# Reading mutations in a nanobody against a HicA family toxin

The target is a bacterial addiction module toxin of the HicA family: MSQRLPALNAREVERALAALGFEFHHQEGSHAVYKRAMDGKRIVVAKHGARSIPRGTLRAIIRQTGAPVEEFIANAR

The starting binder is a nanobody (VHH): QVQLVESGGGLVQAGGSLRLSCAASGFTVSSNNMRWYRQAPGKEREWVAAILAKDGSTYYADSVKGRFTISRDNAKNTVYLQMNSLKPEDTAVYYCNVIIILSPRRSKGYWGQGTQVTVSA

Predicted complex (target, then binder):
């Protein structure tokens, strides 16, 4: 059974990305680009104030990190 | 100076067990999230297990759940990976990892040199 994703905003996602080795690379308008040196992976996070990130987008971000959903969420809090 | 030194790898028959160790210096394992990764020939380095600083909770890749256990000994500043029911597909170099978070946007990753695990059929 798939685990339900909680609502996470851009700040919470950024915290989890840092905990997984991604570093902020640059800002393109409302989009922040993060890169991880270990494997060269690139993740883009659209920032819309305090609004939560759409669940489909969040699921894609988590998949790109290679970490299980539960660890990602634990690092976001 | 941050340093991670893995040990405990070796050759083992399928179904066997190994315990890997990661001795850390320059930081406290209890204050940082600790992880194991592995890399098989021709494949990307993949995440295997994590133990989180804040509550000691543990997380595992689906391929190793129920077979591998990550733990830490805070007095020895060491992290372990107990690997049971080993399969040939577990053959890889295993790496210990820490990511030290400097700010919400900045982190620095450190890796050991790795220890080889080879599982024969």
């Amino acid at each position: 059974m798939s685990q339900r994703l909680p609502a996470l905003n851009a700040r919470e996602v950024e915290r989890a990305l840092a905990a997984l080795g991604f570093e902020f690379h640059h800002q393109e308008g409302s989009h922040a680009v993060y890169k991880r040196a270990m494997d060269g992976k690139r993740i883009v996070v659209a920032k819309h104030g305090a609004r939560s990130i759409p669940r489909g987008t969040l699921r894609a971000i988590i998949r790109q990190t290679g970490a299980p959903v539960e660890e990602f969420i634990a690092n976001a809090r | 100076q941050v340093q991670l030194v893995e040990s405990g790898g070796g050759l083992v028959q399928a179904g066997g067990s190994l315990r890997l160790s990661c001795a850390a210096s320059g930081f406290t394992v209890s204050s940082n999230n600790m992880r194991w990764y592995r890399q098989a020939p021709g494949k990307e380095r993949e995440w295997v297990a994590a133990i989180l600083a804040k509550d000691g909770s543990t997380y595992y890749a689906d391929s190793v759940k129920g077979r591998f256990t990550i733990s830490r000994d805070n007095a020895k500043n060491t992290v372990y990976l107990q690997m049971n029911s080993l399969k040939p597909e577990d053959t890889a170099v295993y790496y210990c990892n820490v990511i030290i978070i400097l700010s919400p946007r900045r982190s620095k990753g450190y890796w050991g040199q790795g220890t080889q695990v080879t599982v024969s059929a």

The site includes two helical stretches of the target, one containing Glu14, Ala18 and Ala19, the other Glu70, Glu71, Ala74 and Asn75. It also takes in the loop and strand from Gly21 to Phe24, and loop residues Met38 and Pro68. Numbering is sequential along each chain, with no antibody scheme applied. All structures and outcomes here are computed, and only experiments could confirm them.

Each candidate is made from, and compared with, the best design so far, called the template. Mutations are always in the binder.

## 1. Arg35Trp

What happens when Arg35Trp puts an aromatic ring in CDR1?

Result: The candidate scores far below the template. Arg35 forms a salt bridge with target Glu71 and a hydrogen bond to the backbone of target Ala19. With tryptophan, the binder cannot be placed reliably, plausibly because a bulky, neutral ring cannot replace that charge pairing.

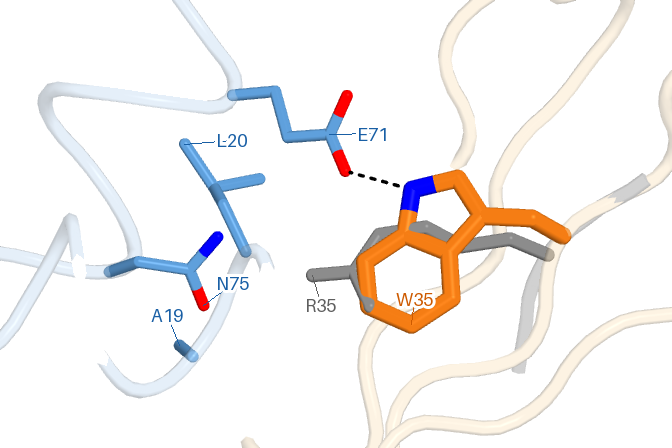
Arg35Trp near target Ala19, Glu71 and Asn75, with the old side chain gray, the new one orange and target residues blue. Throughout, dashed lines are the polar contacts of just the one model drawn; some don't hold up in repeat predictions, and the text doesn't count them.

## 2. Leu52Thr and Tyr59Ile

How does CDR2 respond to Leu52Thr with Tyr59Ile?

Result: The pair ranks lower. In the template, Leu52 grazes target Glu71, Ala74 and Asn75, while Tyr59 rests against target Glu70 and Glu71. The new binding geometry is uncertain. Two smaller, branched side chains may cover this helix less well, but their effects cannot be separated.

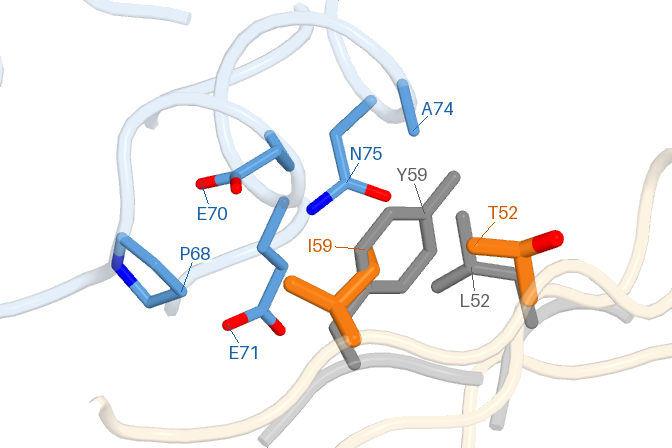
Leu52Thr and Tyr59Ile beside target Glu70, Glu71, Ala74 and Asn75.

## 3. Ala50Tyr and Tyr59Asn

What if Ala50Tyr and Tyr59Asn relocate a tyrosine within CDR2?

Result: This candidate is expected to be a weaker binder. Ala50 originally sits against target Glu71, which Tyr59 also covers. No dependable complex emerges, so crowding at position 50 and loss of the ring at 59 both remain possible causes.

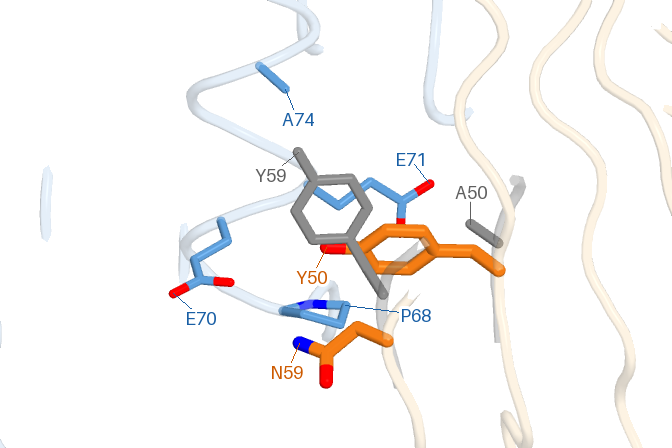
Ala50Tyr and Tyr59Asn with target Pro68, Glu70, Glu71 and Ala74.

## 4. Asn33Tyr

How does Asn33Tyr, an enlargement in CDR1, fare?

Result: It is predicted to destabilize the complex greatly. Asn33 hydrogen-bonds to target Asn75, whereas the tyrosine variant has no trustworthy placement. Tyrosine can also form hydrogen bonds, but its ring may be too large for the space the short amide occupies.

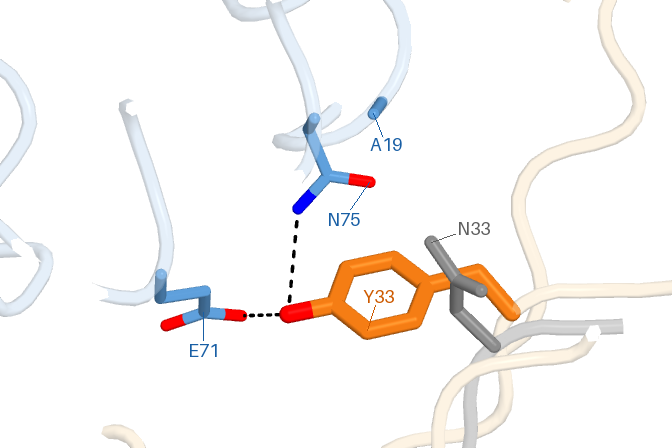
Asn33Tyr alongside target Ala19, Glu71 and Asn75.

## 5. Ala50Leu

What does Ala50Leu do on its own in CDR2?

Result: It scores below the template. Alanine fits against target Glu71, but leucine only brushes it. Binder Tyr37 also loses contact with target Met38, binder Tyr59 leaves target Glu71, and binder Lys54 drops its hydrogen bond to the backbone of target Ala74. The extra bulk seems to disturb the surrounding fit.

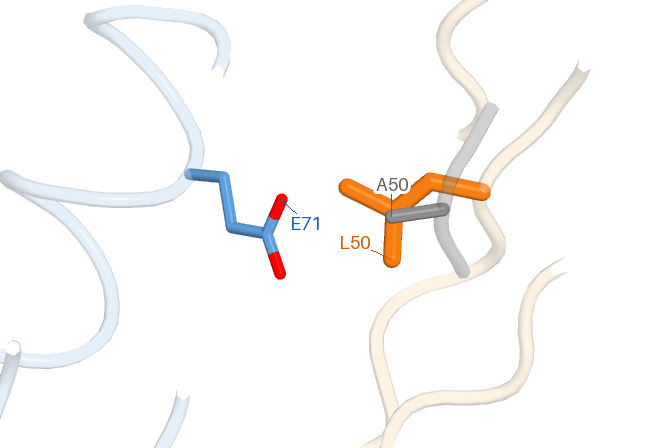
Ala50Leu next to target Glu71.

## 6. Ile101Arg

What follows when Ile101Arg adds a charge to CDR3?

Result: The candidate ranks far lower. Ile101 lies against target Ala18 and Ala19, whose methyl groups offer a charge no partner. That mismatch is a likely cause, although the arginine variant's model is too uncertain to show it.

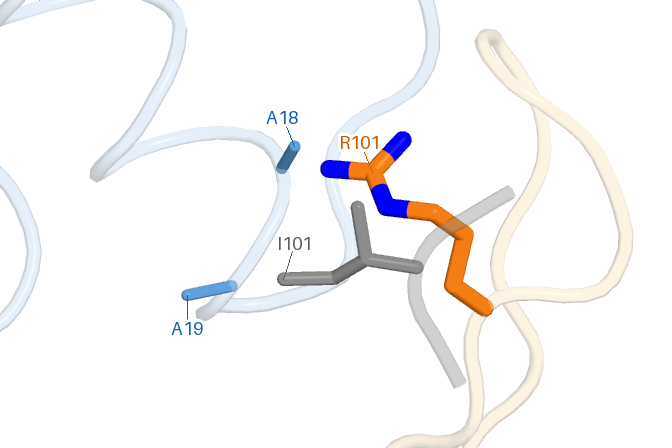
Ile101Arg with target Ala18 and Ala19.

## 7. Ser103Gly

How does Ser103Gly, which removes a CDR3 side chain, compare?

Result: It scores about level with the template and is not kept. Ser103 only skims target Ala18, and glycine makes no lasting contact. Binder Arg105 gains a hydrogen bond to target Tyr34, while binder Ile99 loses contact with target Leu20. The serine appears to contribute little.

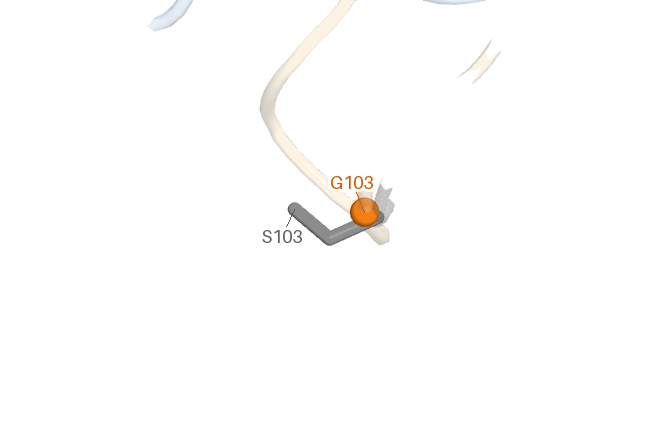
Ser103Gly, with no target residue near enough to draw.

## 8. Tyr59Gly and Arg106Phe

What comes of combining Tyr59Gly in CDR2 with Arg106Phe in CDR3?

Result: A much weaker binder is expected. Glycine removes the ring that covers target Glu70 and Glu71, while Arg106 has only a marginal contact with target Glu23 to lose. This makes position 59 the likelier cause, but the mutations are not separated and the new arrangement is unresolved.

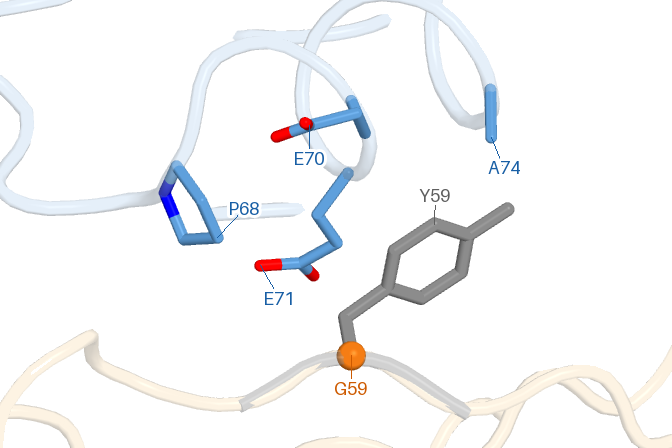
Tyr59Gly, overlaid on the template's pose, near target Pro68, Glu70 and Glu71.

## 9. Leu52Ile and Arg105Glu

Where does Leu52Ile in CDR2, paired with Arg105Glu in CDR3, rank?

Result: It ranks far below the template. Leu52 makes only light contacts. Arg105 forms a salt bridge with target Glu14, leans on target Phe24 and shares a backbone hydrogen bond with it, though it also lies near the positive target Lys47. Glutamate could repel Glu14, but with two mutations and no reliable structure, that remains an inference.

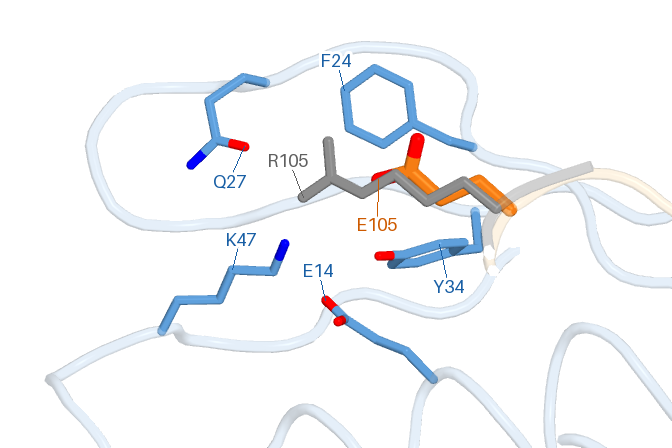
Arg105Glu among target Glu14, Phe24, Tyr34 and Lys47.

## 10. Tyr59Phe and Ile101Val

What is the effect of trimming CDR2 and CDR3 with Tyr59Phe and Ile101Val?

Result: The candidate scores above the template and replaces it. Phenylalanine keeps the contacts with target Glu70 and Glu71, suggesting that the hydroxyl is dispensable. Valine stays against target Ala18 but loses Ala19. These contacts do not explain the gain, and neither mutation can be credited alone.

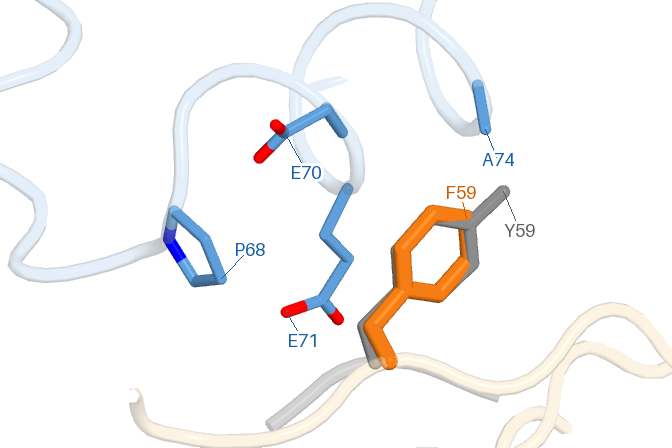
Tyr59Phe beside target Pro68, Glu70, Glu71 and Ala74.

## 11. Asn32Gly

Does Asn32Gly in CDR1 alter the prediction?

Result: It is predicted to stabilize the complex and is carried forward. Neither residue holds a contact with the target, so the effect is probably indirect, perhaps through glycine's backbone freedom. Binder Asn33 switches its hydrogen bond from target Asn75 to the backbone of target Ala19, which binder Arg35 releases. Binder Ile99 now reaches target Met38, and binder Val101 reaches target Ala19.

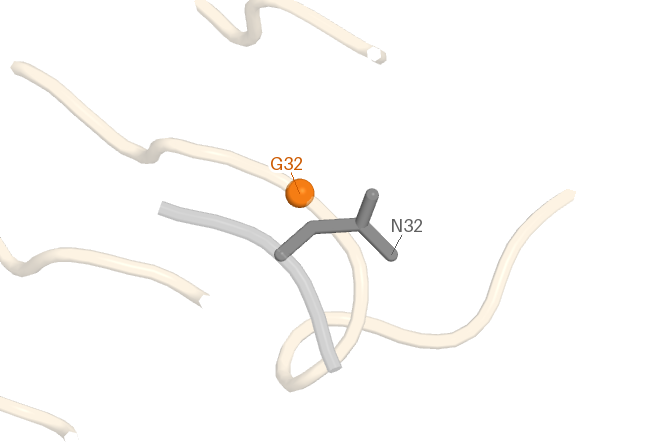
Asn32Gly, with no target residue within drawing range.

## 12. Ser107Asp

How does the design respond to an acidic side chain in CDR3, through Ser107Asp?

Result: It ranks much lower. In this template, Ser107 nestles against target Ala18 and hydrogen-bonds to the backbone of target Ala18, Gly21 and Phe22, while its own backbone bonds to target Glu23. The variant has no credible docked arrangement. Aspartate probably suits this spot poorly because it cannot donate hydrogen bonds as a hydroxyl does and brings negative charge near Glu23.

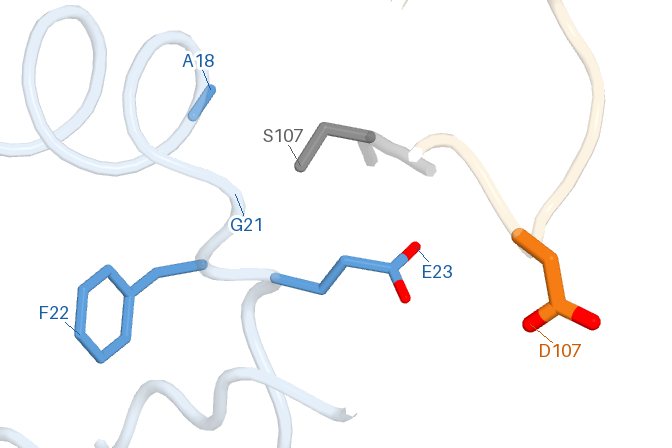
Ser107Asp, overlaid on the template's pose, with target Ala18, Gly21, Phe22 and Glu23.

## 13. Ser107Tyr

What about Ser107Tyr, which carries the hydroxyl on a ring?

Result: This candidate scores far below the template. Tyrosine lies against target Glu23 but makes none of serine's hydrogen bonds. Binder Ile99 loses target Met38, binder Val101 loses target Ala18, and the bond to target Ala19 passes from binder Asn33 back to Arg35. The hydroxyl apparently needs to sit close to the binder's backbone.

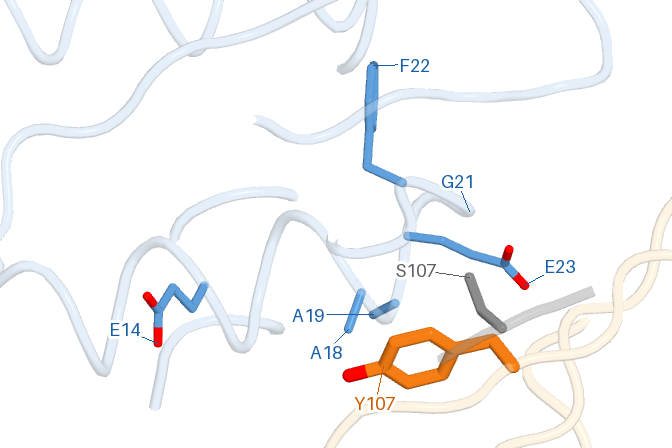
Ser107Tyr near target Ala18, Gly21, Phe22 and Glu23.

## 14. Pro104Ala

What does Pro104Ala do by lifting a backbone constraint in CDR3?

Result: The ranking is essentially unchanged, and the template stays. Proline and alanine both just graze target Glu14 and Ala18, so the proline ring seems to matter little to the interface.

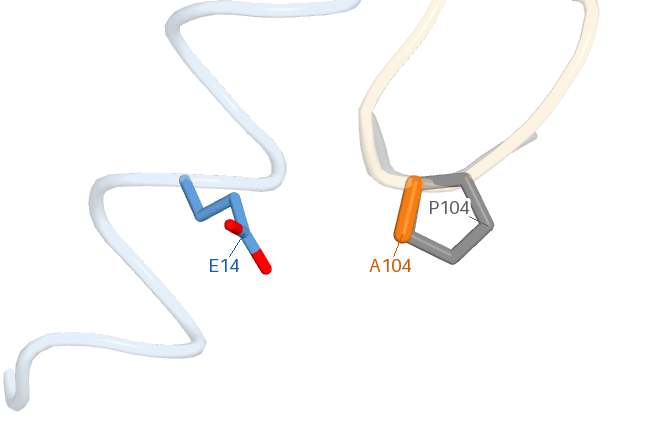
Pro104Ala beside target Glu14.

## 15. Pro104Arg and Ser107Arg

How do Pro104Arg and Ser107Arg fare near the target's Glu14 and Glu23?

Result: Together they are predicted to destabilize the complex severely. Pro104 has little contact to lose, but Ser107 has close hydrogen bonds to the target backbone. The variant's placement is unreliable. An oversized residue at 107 would fit the tyrosine result, although Arg104 may contribute too.

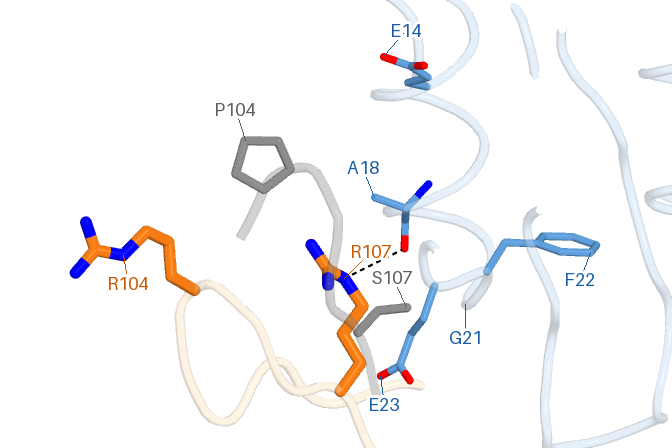
Pro104Arg and Ser107Arg with target Glu14, Ala18 and Glu23.

## 16. Phe59Leu

What happens when Phe59Leu exchanges an aromatic CDR2 side chain for an aliphatic one?

Result: The candidate is expected to be a far weaker binder. Phe59 by now covers target Glu70, Glu71 and Ala74, while leucine reaches only the glutamates. Binder Leu52 also loses target Asn75, and binder Asn33 loses its bond to target Ala19. A broad, flat ring may seat CDR2 better along this helix.

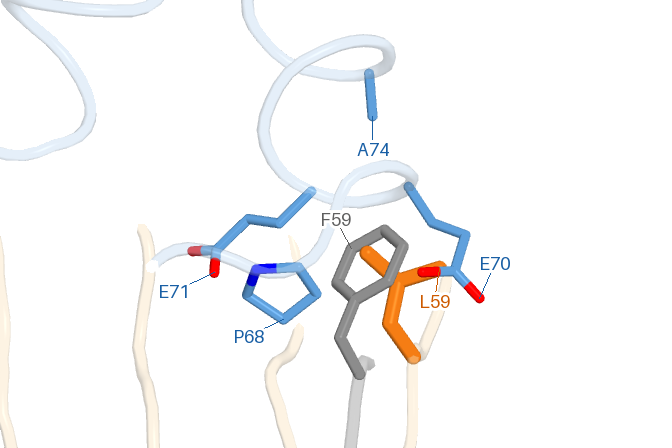
Phe59Leu alongside target Pro68, Glu70, Glu71 and Ala74.

## 17. Arg105Phe

How does Arg105Phe, placing a CDR3 ring beside target Phe24, compare?

Result: It ranks far lower. Phenylalanine keeps both the packing and the backbone hydrogen bond with target Phe24, but the contact and salt bridge with target Glu14 disappear. Binder Ser107 also loses its bond to target Gly21. Pairing with Glu14 seems to outweigh any repulsion between arginine and target Lys47.

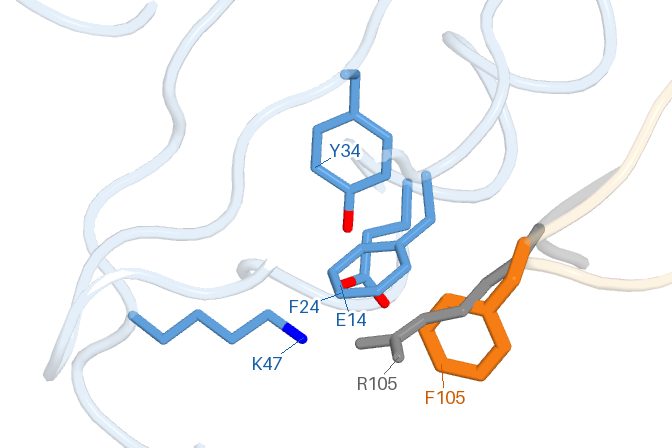
Arg105Phe among target Glu14, Phe24, Tyr34 and Lys47.

## 18. Leu52Ile

What does Leu52Ile do in CDR2 when made alone?

Result: It scores above the template and is adopted. Leucine at this stage contacts target Glu71 and Asn75, and isoleucine adds Ala74, suggesting that its branching fits the helix better. Binder Asn33 trades its hydrogen bond with target Ala19 for packing. The gain comes even though binder Lys54 loses its bond to target Ala74 and nears the positive target Arg15, and binder Ser107 loses its bond to target Gly21. This points to Arg105Glu as the problem in candidate 9, although the template differs.

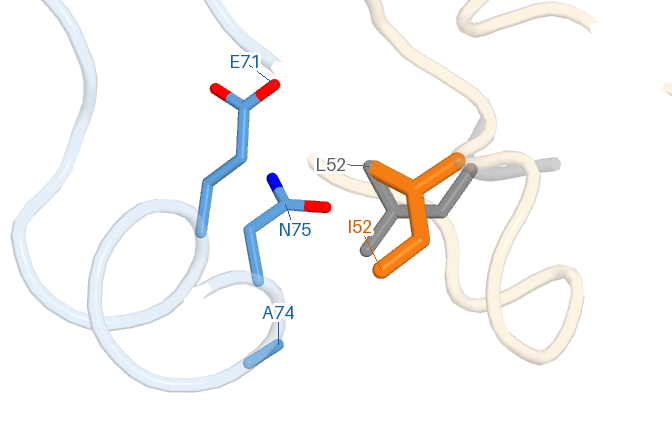
Leu52Ile with target Glu71, Ala74 and Asn75.

## 19. Ile52Asn and Ile99Leu

What follows from Ile52Asn in CDR2 together with Ile99Leu in CDR3?

Result: The pair scores far below the template, which is retained. The binder shifts: position 52 leaves target Glu71, Ala74 and Asn75 for Arg77, and position 99 leaves target Leu20, Gly21 and Met38 for Ala18 and Ala19. Binder Arg35 loses its salt bridge with target Glu71, and binder Trp47 slides from target Pro68 to Glu70. New hydrogen bonds to target Asn75 and Glu71 apparently do not compensate. Either mutation could drive the shift.

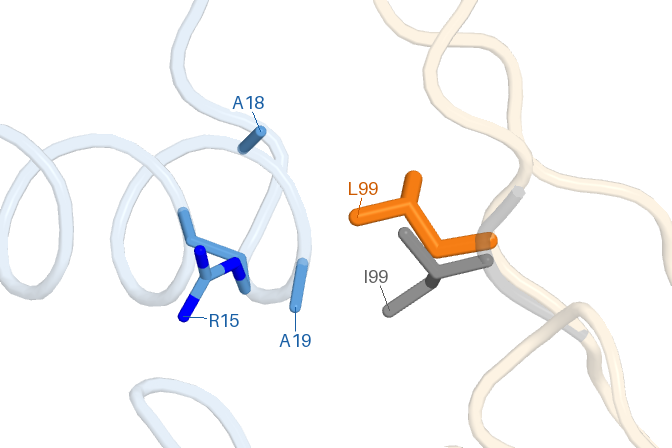
Ile99Leu, with the old binder overlaid on the new pose, near target Arg15, Ala18 and Ala19.

## What this target wants from a binder

The best design is candidate 18, carrying Asn32Gly, Leu52Ile, Tyr59Phe and Ile101Val. It ranks far above the starting nanobody, and its interface is predicted with confidence.

Its sequence is: QVQLVESGGGLVQAGGSLRLSCAASGFTVSSGNMRWYRQAPGKEREWVAAIIAKDGSTFYADSVKGRFTISRDNAKNTVYLQMNSLKPEDTAVYYCNVIIVLSPRRSKGYWGQGTQVTVSA

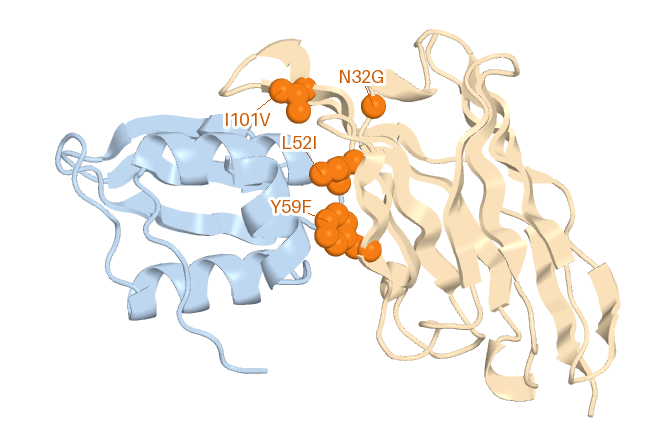
The final complex, with the target pale blue, the binder pale orange and side chains that differ from the start as orange spheres.

The predictions favor arginines at binder positions 35 and 105, paired with target Glu71 and Glu14, and a small serine at 107 that hydrogen-bonds to the target backbone. Along the target helix bearing Glu71, they favor an aromatic ring at binder position 59, isoleucine at 52 and a small residue at 50. Compact hydrophobic side chains at binder positions 99 and 101 cover target Ala18 to Gly21, while framework Trp47 and Trp111 meet target Pro68 and Met38. Glycine at binder position 32 appears to help indirectly.

The predictions argue against replacing either salt-bridging arginine, adding bulk at binder positions 33, 50 or 107, placing charge at 101 or 107, or removing the ring at 59. The single mutations tried at 103 and 104 make little difference. Overall, they favor small adjustments of shape that preserve the charge pairs and the close fit of CDR3 to the target backbone.